# Side-chain substitutions in a minibinder against a Rheinheimera chaperone

An exposed β-strand offers backbone hydrogen bonds that many sequences could satisfy, so a binder must also fit the hydrophobic and charged side chains around it. A molecular chaperone from Rheinheimera posed this problem to a 70-residue minibinder.

Target sequence, possibly one domain of the protein: MHKLLVAIGITLSSVHALAAPQLNVGSMYDYVAASKTTEVKRIMNSGSSTAYVRVSVAEIVYDSNGKSSEVAAGEILDVSKQTDTLIASPARLIIPAESSQTVRLLYMGNREKERYFRVRYIPVAPDINDQFNLSEKEAEEYKKQLDAGFSIMAGYGTIVMVHPEKTRFDTQVIESESNIKVTNKGNSTAIVDMIRYCDNSGLNCTPVRVDHLLPGREKTYEKMSGKKIYFDIKEFDVKKPYSF

Starting binder: MRRFVLKVGNKTIEIELKGDIATPTIQLSPNRFITISFSKDFDEDKLKEILERLAKFVKDDSKVIIRELR

Here is the predicted structure of the unmutated complex.
């Protein structure tokens, strides 16, 4: 089942039949738990050439109607000057073919409420005057990789959730005649995981889905005739299975 | 100096190729990006074909247009 979540990366690889980097950012969701100021994320390059990656951060802000917008934090090169935002360090990655590099996600700001950030991993063409510290030879070798005069590289923006200091989970599951309603009355995001509909024996299931349920939000799952719905409620490291 | 218009769906990007390489980044969604590096010798028809397949894969049946401005 996890192979379907990599489908976009695989498809982009097929359009890069020439030598090219191919980023894998792993999970599209990362967490900085209440007890931590740091989380480590591994970025892989499964491609046949070196990846040059810019890393940037924006805060995701939700209004009262649940609509999101982003406030740029940019590329933070001097971590000593940014104390109330998420810092992704380093802001530049050089990832050799078939290898990986790590990024530290640092948060030391206000933790009264859960905060949400987008961390973007954007592959770029390196320049000798860029902050990648490339030699002229390395820059010239990159130009040779453009055999058809171009290359296309996929980039990704993950979501990082910074838990509030006094994390409280309160996820309510209410069954009605036609549906199941899941409401997050806590102050931290709950995960509705492994969502699937199966026949009454638990076999022949729909593809697994995942929903992230932000504080104060709810989600409704319609019942299907002749099937049961299954999901787990994950509240950080506590998992509780449901079926209906 | 050569200038191009690249249109993918409802996004239009003007690209200036002042030196040997231009590297625009197209935001497909808040969490998905495509960086294109191309030189003055790029195969326009092949690039258009690949971009159309990428747009189709991410559920965007949008037409891709590459047009030199002049």
């Amino acid at each position: 089942m996890h192979k379907l979540l990599v489908a976009i990366g695989i498809t982009l690889s097929s359009v890069h039949a020439l030598a090219a980097p191919q980023l894998n950012v792993g999970s599209m969701y990362d967490y900085v738990a209440a007890s931590k100021t740091t989380e480590v994320k591994r970025i892989m390059n499964s491609g046949s050439s070196t990846a040059y990656v810019r890393v940037s951060v924006a805060e995701i802000v939700y209004d009262s109607n649940g609509k999101s917008s982003e406030v740029a934090a940019g590329e933070i090169l001097d971590v000593s000057k940014q104390t109330d935002t998420l810092i992704a360090s380093p802001a530049r990655l050089i990832i050799p073919a078939e290898s990986s590099q790590t990024v530290r996600l640092l948060y030391m700001g206000n933790r009264e409420k859960e905060r949400y950030f987008r961390v973007r991993y954007i592959p770029v063409a390196p320049d000798i005057n860029d902050q990648f510290n490339l030699s002229e030879k390395e820059a010239e070798e990159y130009k040779k990789q453009l055999d058809a005069g171009f290359s296309i590289m996929a980039g990704y923006g993950t979501i990082v959730m910074v838990h509030p200091e006094k994390t409280r989970f309160d996820t309510q599951v209410i069954e009605s005649e036609s549906n199941i309603k899941v409401t997050n009355k806590g102050n931290s995001t709950a995960i509705v995981d492994m969502i699937r509909y199966c026949d009454n024996s638990g076999l022949n299931c729909t593809p697994v889905r995942v929903d992230h349920l932000l504080p104060g939000r709810e989600k409704t799952y319609e019942k299907m005739s002749g099937k049961k719905i299954y999901f787990d409620i994950k509240e950080f490291d506590v998992k509780k299975p449901y079926s209906f | 100096m050569r200038r191009f218009v690249l249109k993918v769906g409802n996004k239009t990007i003007e690209i200036e190729l002042k030196g040997d390489i231009a590297t625009p980044t197209i935001q497909l969604s808040p969490n998905r990006f495509i960086t294109i590096s191309f030189s003055k010798d790029f195969d326009e028809d092949k690039l258009k074909e690949i971009l159309e397949r990428l747009a189709k894969f991410v559920k965007d049946d949008s037409k891709v247009i590459i047009r030199e401005l002049r």

All structures, and every gain, loss or preservation of binding, were computed rather than measured.

In the starting model, binder strand 4 and its adjoining loops paired with the target from G149 to G157, while binder helix 1 rested on target F150 and I152 and on the target's N-terminal segment. Each variant was made from the incumbent, the best design at that point. Substitutions always refer to the binder.

## F33Y/F57K

F33, on strand 4, lay against target R120, I122 and G155, and F57, on helix 1, touched target A7, I8 and T11. Predicted affinity was essentially unchanged, and the starting design remained the incumbent. Y33 added a hydrogen bond to target R120 and contact with Y156, whereas K57 found no stable partner. The effects may have cancelled, or both may have been small.

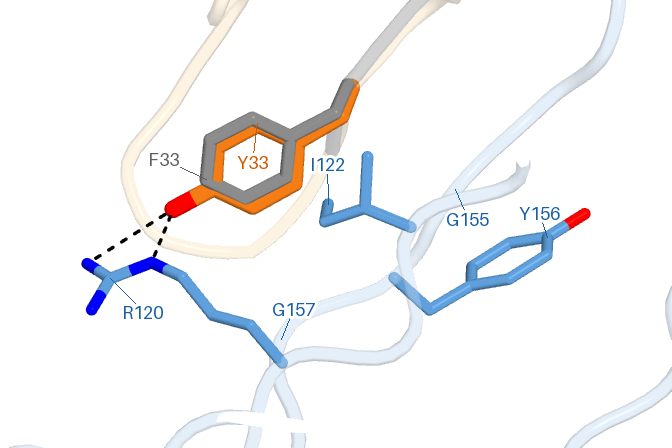
F33Y beside target R120, I122 and Y156, with the old side chain in gray, the new in orange and target residues in blue. Dashes in these pictures mark polar contacts in a single prediction; the description keeps to bonds found in a majority of the models.

## I36L/S39R

I36, on strand 4, touched target I152, and loop residue S39 made a backbone hydrogen bond with target G149. The variant ran about level with the incumbent in silico and was not kept. L36 preserved its contact, as might be expected of a similar aliphatic residue. R39 lost the backbone bond and leaned on target D147 instead.

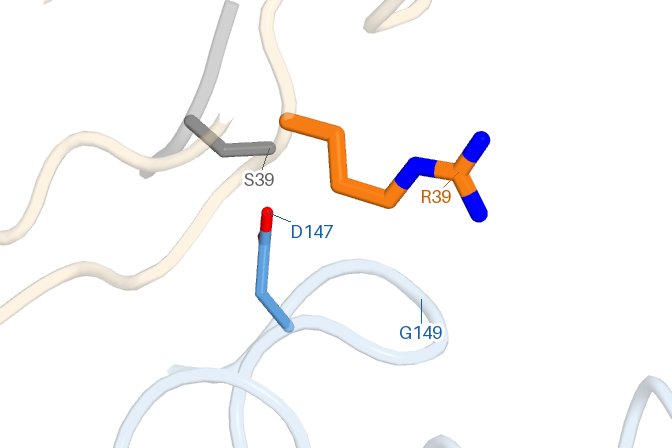
S39R with target D147 and G149.

## R32L/I50E

R32, on strand 4, rested on target Y156, while I50, on helix 1, contacted target V15, F150 and I152. Predicted affinity rose, and both substitutions were carried forward. L32 still met target Y156, and E50 retained only target F150. Leucine may suit the aromatic ring, and glutamate a partly exposed helix position, but no added contact explained the gain.

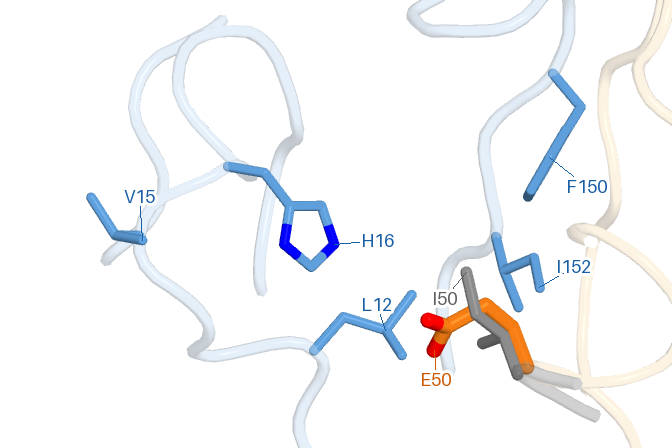
I50E with target V15, H16, F150 and I152.

## I36A/K40V

In the new incumbent, I36 only grazed target S151, and loop residue K40 had no persistent target contact. Predicted affinity fell sharply, and the pair was discarded. The binder could no longer be placed reliably, so its contacts could not be read. Shortening I36 may have removed support for the pairing strand.

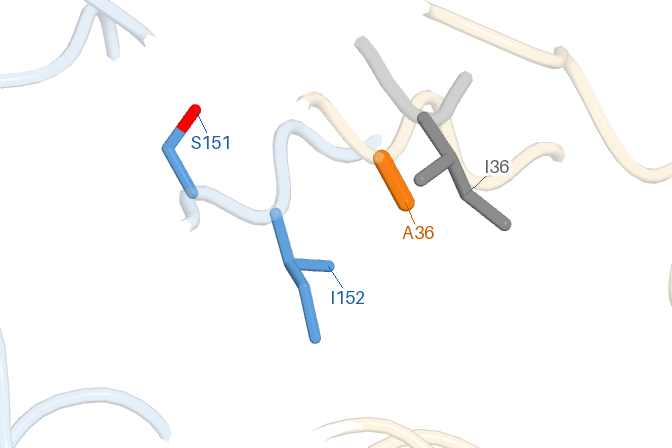
I36A near target S151 and I152.

## S37I/S39K/L54M

S37, on strand 4, hydrogen-bonded to target Y142 and paired with the backbone of S151. Binder S39 paired with target G149, and L54, on helix 1, touched target I152. This variant outperformed the incumbent in silico and replaced it.

Both backbone pairings survived. I37 exchanged the serine's hydrogen bond for packing against target A125, L146 and M153. K39 added a hydrogen bond to the backbone of target L146, and M54 reached target A154 as well as I152. Covering a nonpolar patch with isoleucine was a plausible benefit, though any of the three could have contributed.

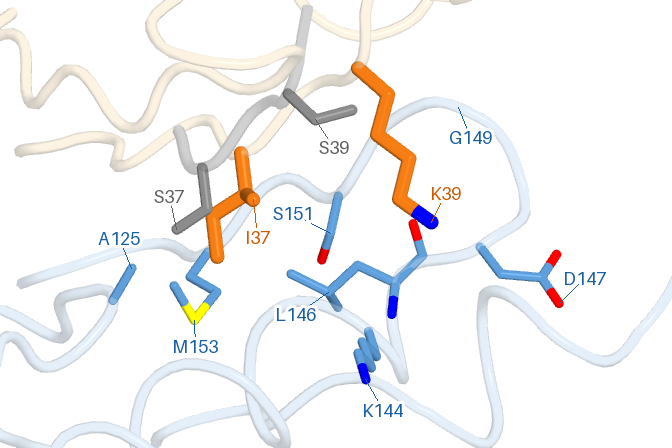
S37I/S39K among target A125, L146, G149, S151 and M153.

## I21A/L32T/L47A

Loop residue I21 lay against target K143, L32 against target Y156, and L47, on helix 1, against target F150 and I152. The variant underperformed in silico and was dropped. A21 and T32 made only marginal contact, and A47 kept target F150 but lost I152. Although binder I36 and L51 gained contact with target F150, this probably did not replace the hydrophobic surface removed.

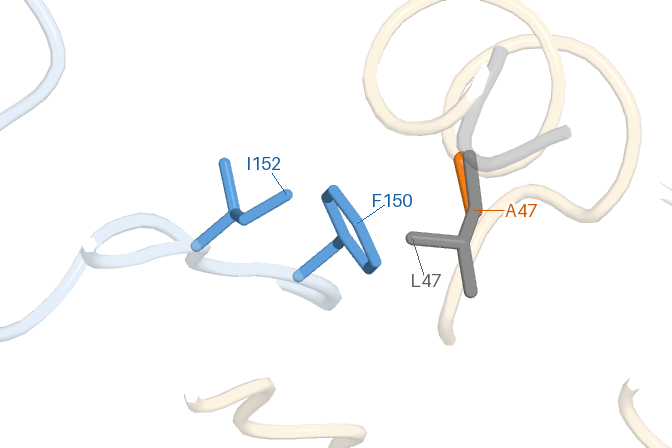
L47A with target F150 and I152.

## F33W/I37Q

F33 contacted target R120, I122 and G155, and I37 covered target A125, L146 and M153. With both replaced, predicted affinity fell, leaving the incumbent in place. The new residues kept the same partners, so contacts alone did not explain the loss. Placing a polar amide in a nonpolar patch may have been costly, as may the bulk of tryptophan.

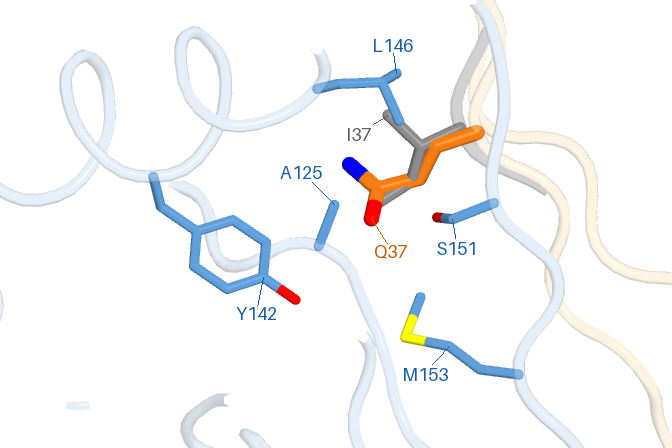
I37Q with target A125, Y142, L146 and M153.

## N31F/L69N

N31, in the loop before strand 4, touched target M28 and G157 and paired with the latter's backbone. Binder L69 had no steady partner on the target. The variant underperformed the incumbent in silico and was not retained. F31 kept target M28 and the backbone bond but lost the packing against G157, while N69 remained unengaged. A large ring may fit this loop less well than asparagine.

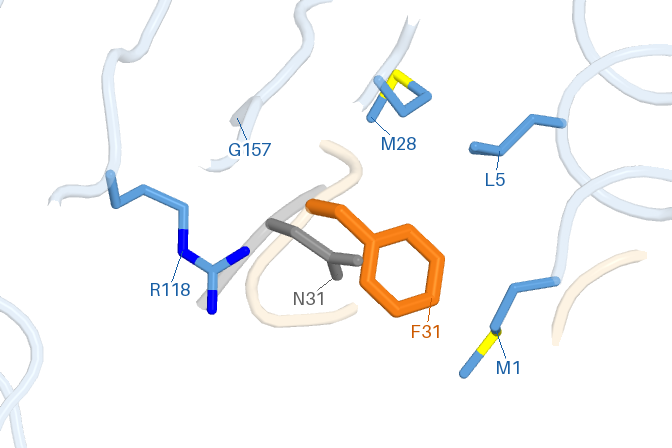
N31F near target M28, R118 and G157.

## F33N/I34L

F33 sat against target R120, I122 and G155, while its strand neighbor I34 only brushed target I152 and M153. Predicted affinity rose, making this variant the incumbent. N33 kept target I122 and the backbone bond with G155, giving up the ring's other packing, and L34 settled against target I152 and A154. Leucine's different branching may have improved the fit, and a small polar residue may suit the vicinity of target R120. The two effects were not separated.

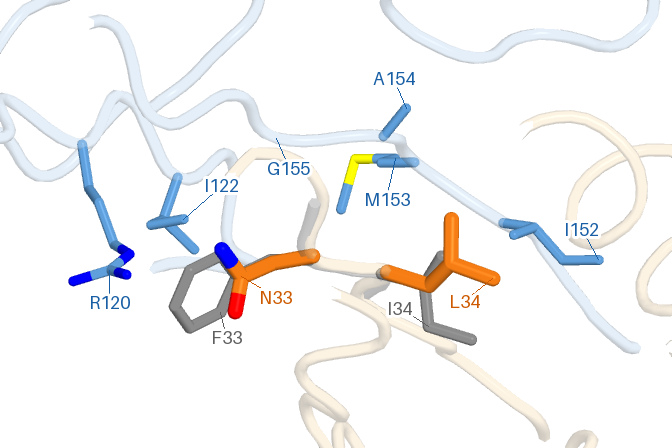
F33N/I34L with target R120, I122, I152, A154 and G155.

## K18S/N33Y/K40V

N33 touched target I122, whereas the loop lysines K18 and K40 made no lasting target contact. The combination underperformed in silico and was set aside. Y33 hydrogen-bonded to target R120 and added packing on R120, G155 and Y156, but binder P30 lost its backbone bond to that arginine. S18 and V40 stayed unengaged. The exchange of bonds, or the removal of two lysines, may have outweighed the added packing.

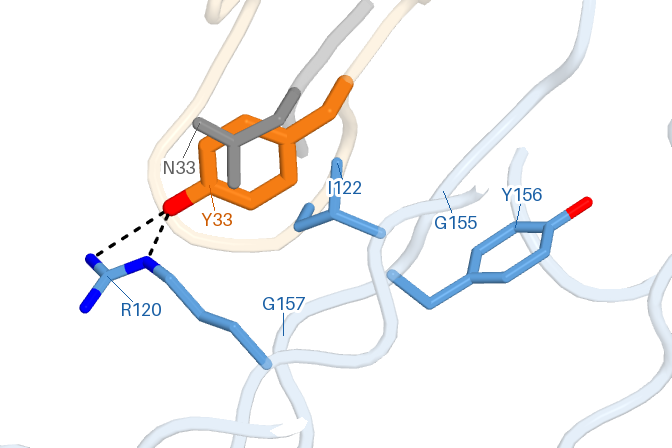
N33Y with target R120, I122, G155 and Y156.

## N31F/N33Y/D61L

In this incumbent, N31 touched target M28 and hydrogen-bonded to R118. N33 met target I122, and loop residue D61 had no regular target contact. Predicted affinity fell, and the incumbent stood. F31 reached target Y29 and I159 but lacked the side-chain bond to R118. Y33 bonded to target R120, while the backbone of binder P30 switched from that arginine to target R118. The extra aromatic contact apparently did not compensate for the altered polar network or the loss of D61.

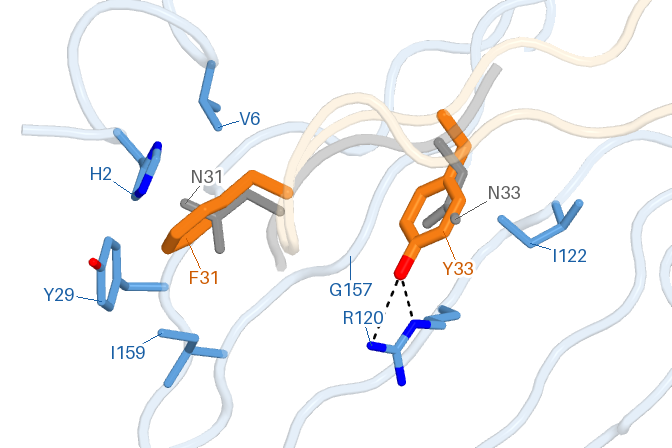
N33Y/N31F with target Y29, R120, I122 and I159.

## N31F/I36A

N31 engaged target M28, R118 and G157, while I36 lay at the fringe of target S151 and I152. The pair underperformed in silico and was rejected. F31 gained target I159 but lost the bond to R118, and binder P30 lost its bond to target R120. A36 remained peripheral. Lost hydrogen bonds and weaker support for the strand were both possible causes.

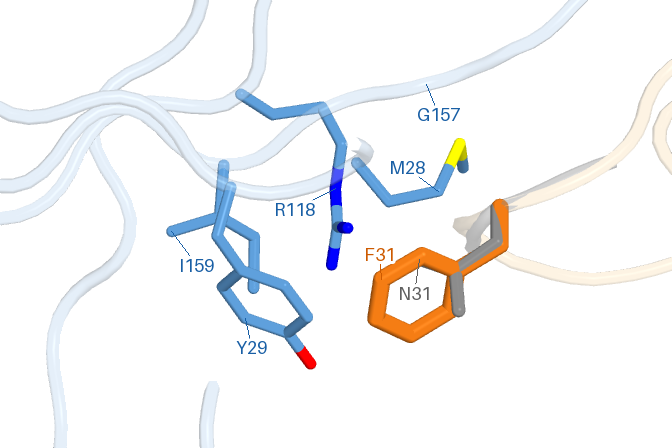
N31F with target M28, R118, G157 and I159.

## K18S/I36A

K18 had no stable target partner, and I36 only skimmed target S151 and I152. Predicted affinity fell steeply, and neither substitution was kept. Contacts at both positions were unchanged, although binder N33 lost target I122 and binder M54 gained target A154. Such small shifts hardly explained the drop, suggesting an effect within the binder's own fold.

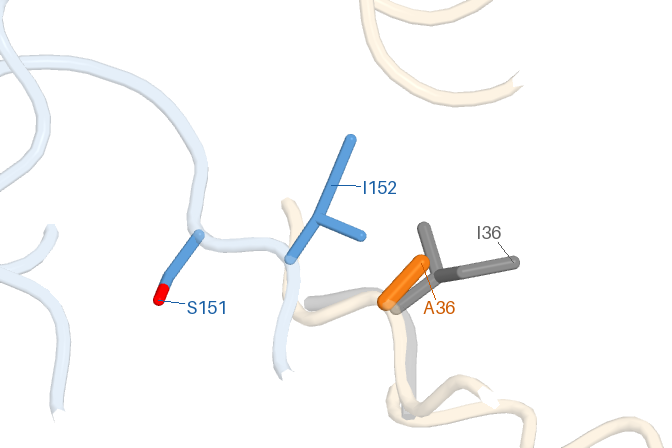
I36A beside target S151 and I152.

## N31F/N33Y/I36A

N31 contacted target M28, R118 and G157, N33 met target I122 and G155, and I36 made glancing contact with target S151 and I152. The variant underperformed by a wide margin in silico, so the incumbent was retained. Both rings gained packing, but the bond from position 31 to target R118 disappeared, as did contact between binder T23 and target A125. Each substitution had already appeared in losing variants, and their costs may have accumulated.

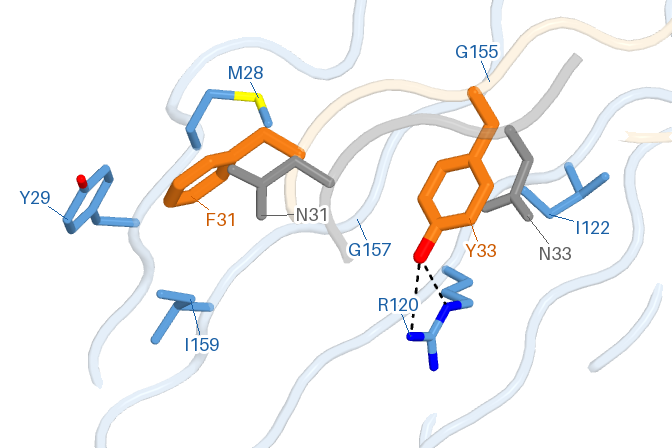
N33Y/N31F among target M28, Y29, R120, I122 and I159.

## V8R/K59I

Neither V8, on strand 1, nor loop residue K59 contacted the target consistently. A large fall in predicted affinity followed, and the variant was discarded. The new residues made no steady target contact either, leaving the result unexplained by the interface. Replacing a compact strand valine with a long, charged arginine may have disturbed the fold.

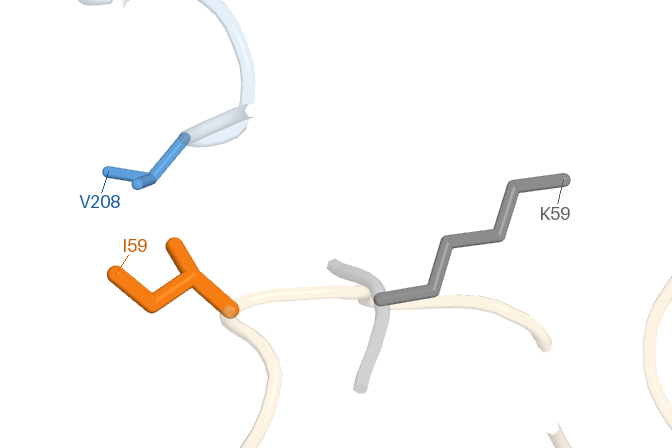
K59I and target V208, with the old binder superimposed on the new pose.

## N33L/L51Y

N33 touched target I122, and L51, on helix 1, rested on target I152. Predicted affinity fell, and the incumbent was unchanged. L33 added packing on target R120 and G155, whereas Y51 scarcely reached target I152. Tyrosine may have fitted poorly where the helix met the target strand, and a more hydrophobic position 33 was not enough to prevent the loss.

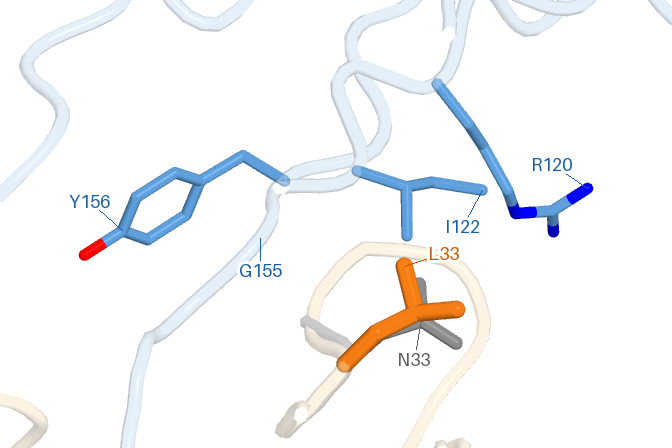
N33L with target R120, I122, G155 and Y156.

## The resulting design and the target's preferences

The best design was the F33N/I34L variant, carrying R32L/F33N/I34L/S37I/S39K/I50E/L54M in all. It far outperformed the starting binder in silico, and its interface was modelled with confidence.

Final binder: MRRFVLKVGNKTIEIELKGDIATPTIQLSPNLNLTIIFKKDFDEDKLKEELERMAKFVKDDSKVIIRELR

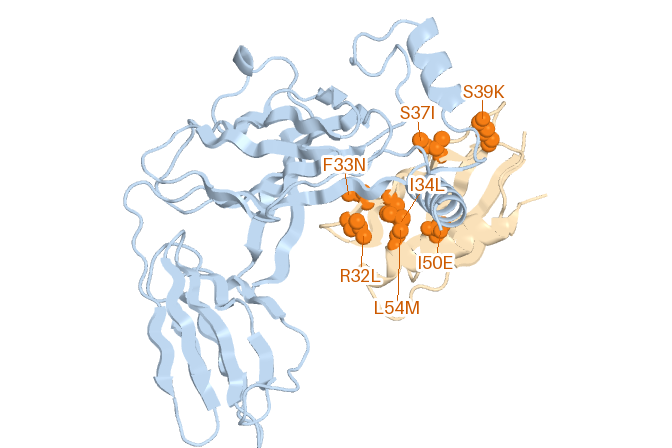
The final complex, with the target in pale blue, the binder in pale orange and side chains that differ from the start as orange spheres.

The predictions favored a binder whose backbone at positions 31, 33, 35, 37 and 39 paired with target G157, G155, M153, S151 and G149, respectively. Along this strand they favored aliphatic side chains over nonpolar surfaces: L32 on target Y156, L34 on target I152 and A154, and I37 on target A125, L146 and M153. Binder F38, L47, L51 and M54 supplied hydrophobic cover for target F150 and I152, while position 50 accepted glutamate. Compact polar residues were preferred near the target's arginines, with N31 bonding to target R118 and N33 resting on target I122. Binder T35 bonded to the backbone of target P123, and K39 lay against target L146.

The predictions disfavored variants with phenylalanine at 31, glutamine at 37, tyrosine at 51, larger replacements for N33, or smaller residues at 21, 32 and 47. Every variant containing I36A lost predicted affinity, whereas leucine was tolerated there. Together with V8R/K59I, this suggested that residues with little target contact could not be changed freely. Because substitutions were always made in groups, these single-position preferences remained inferences.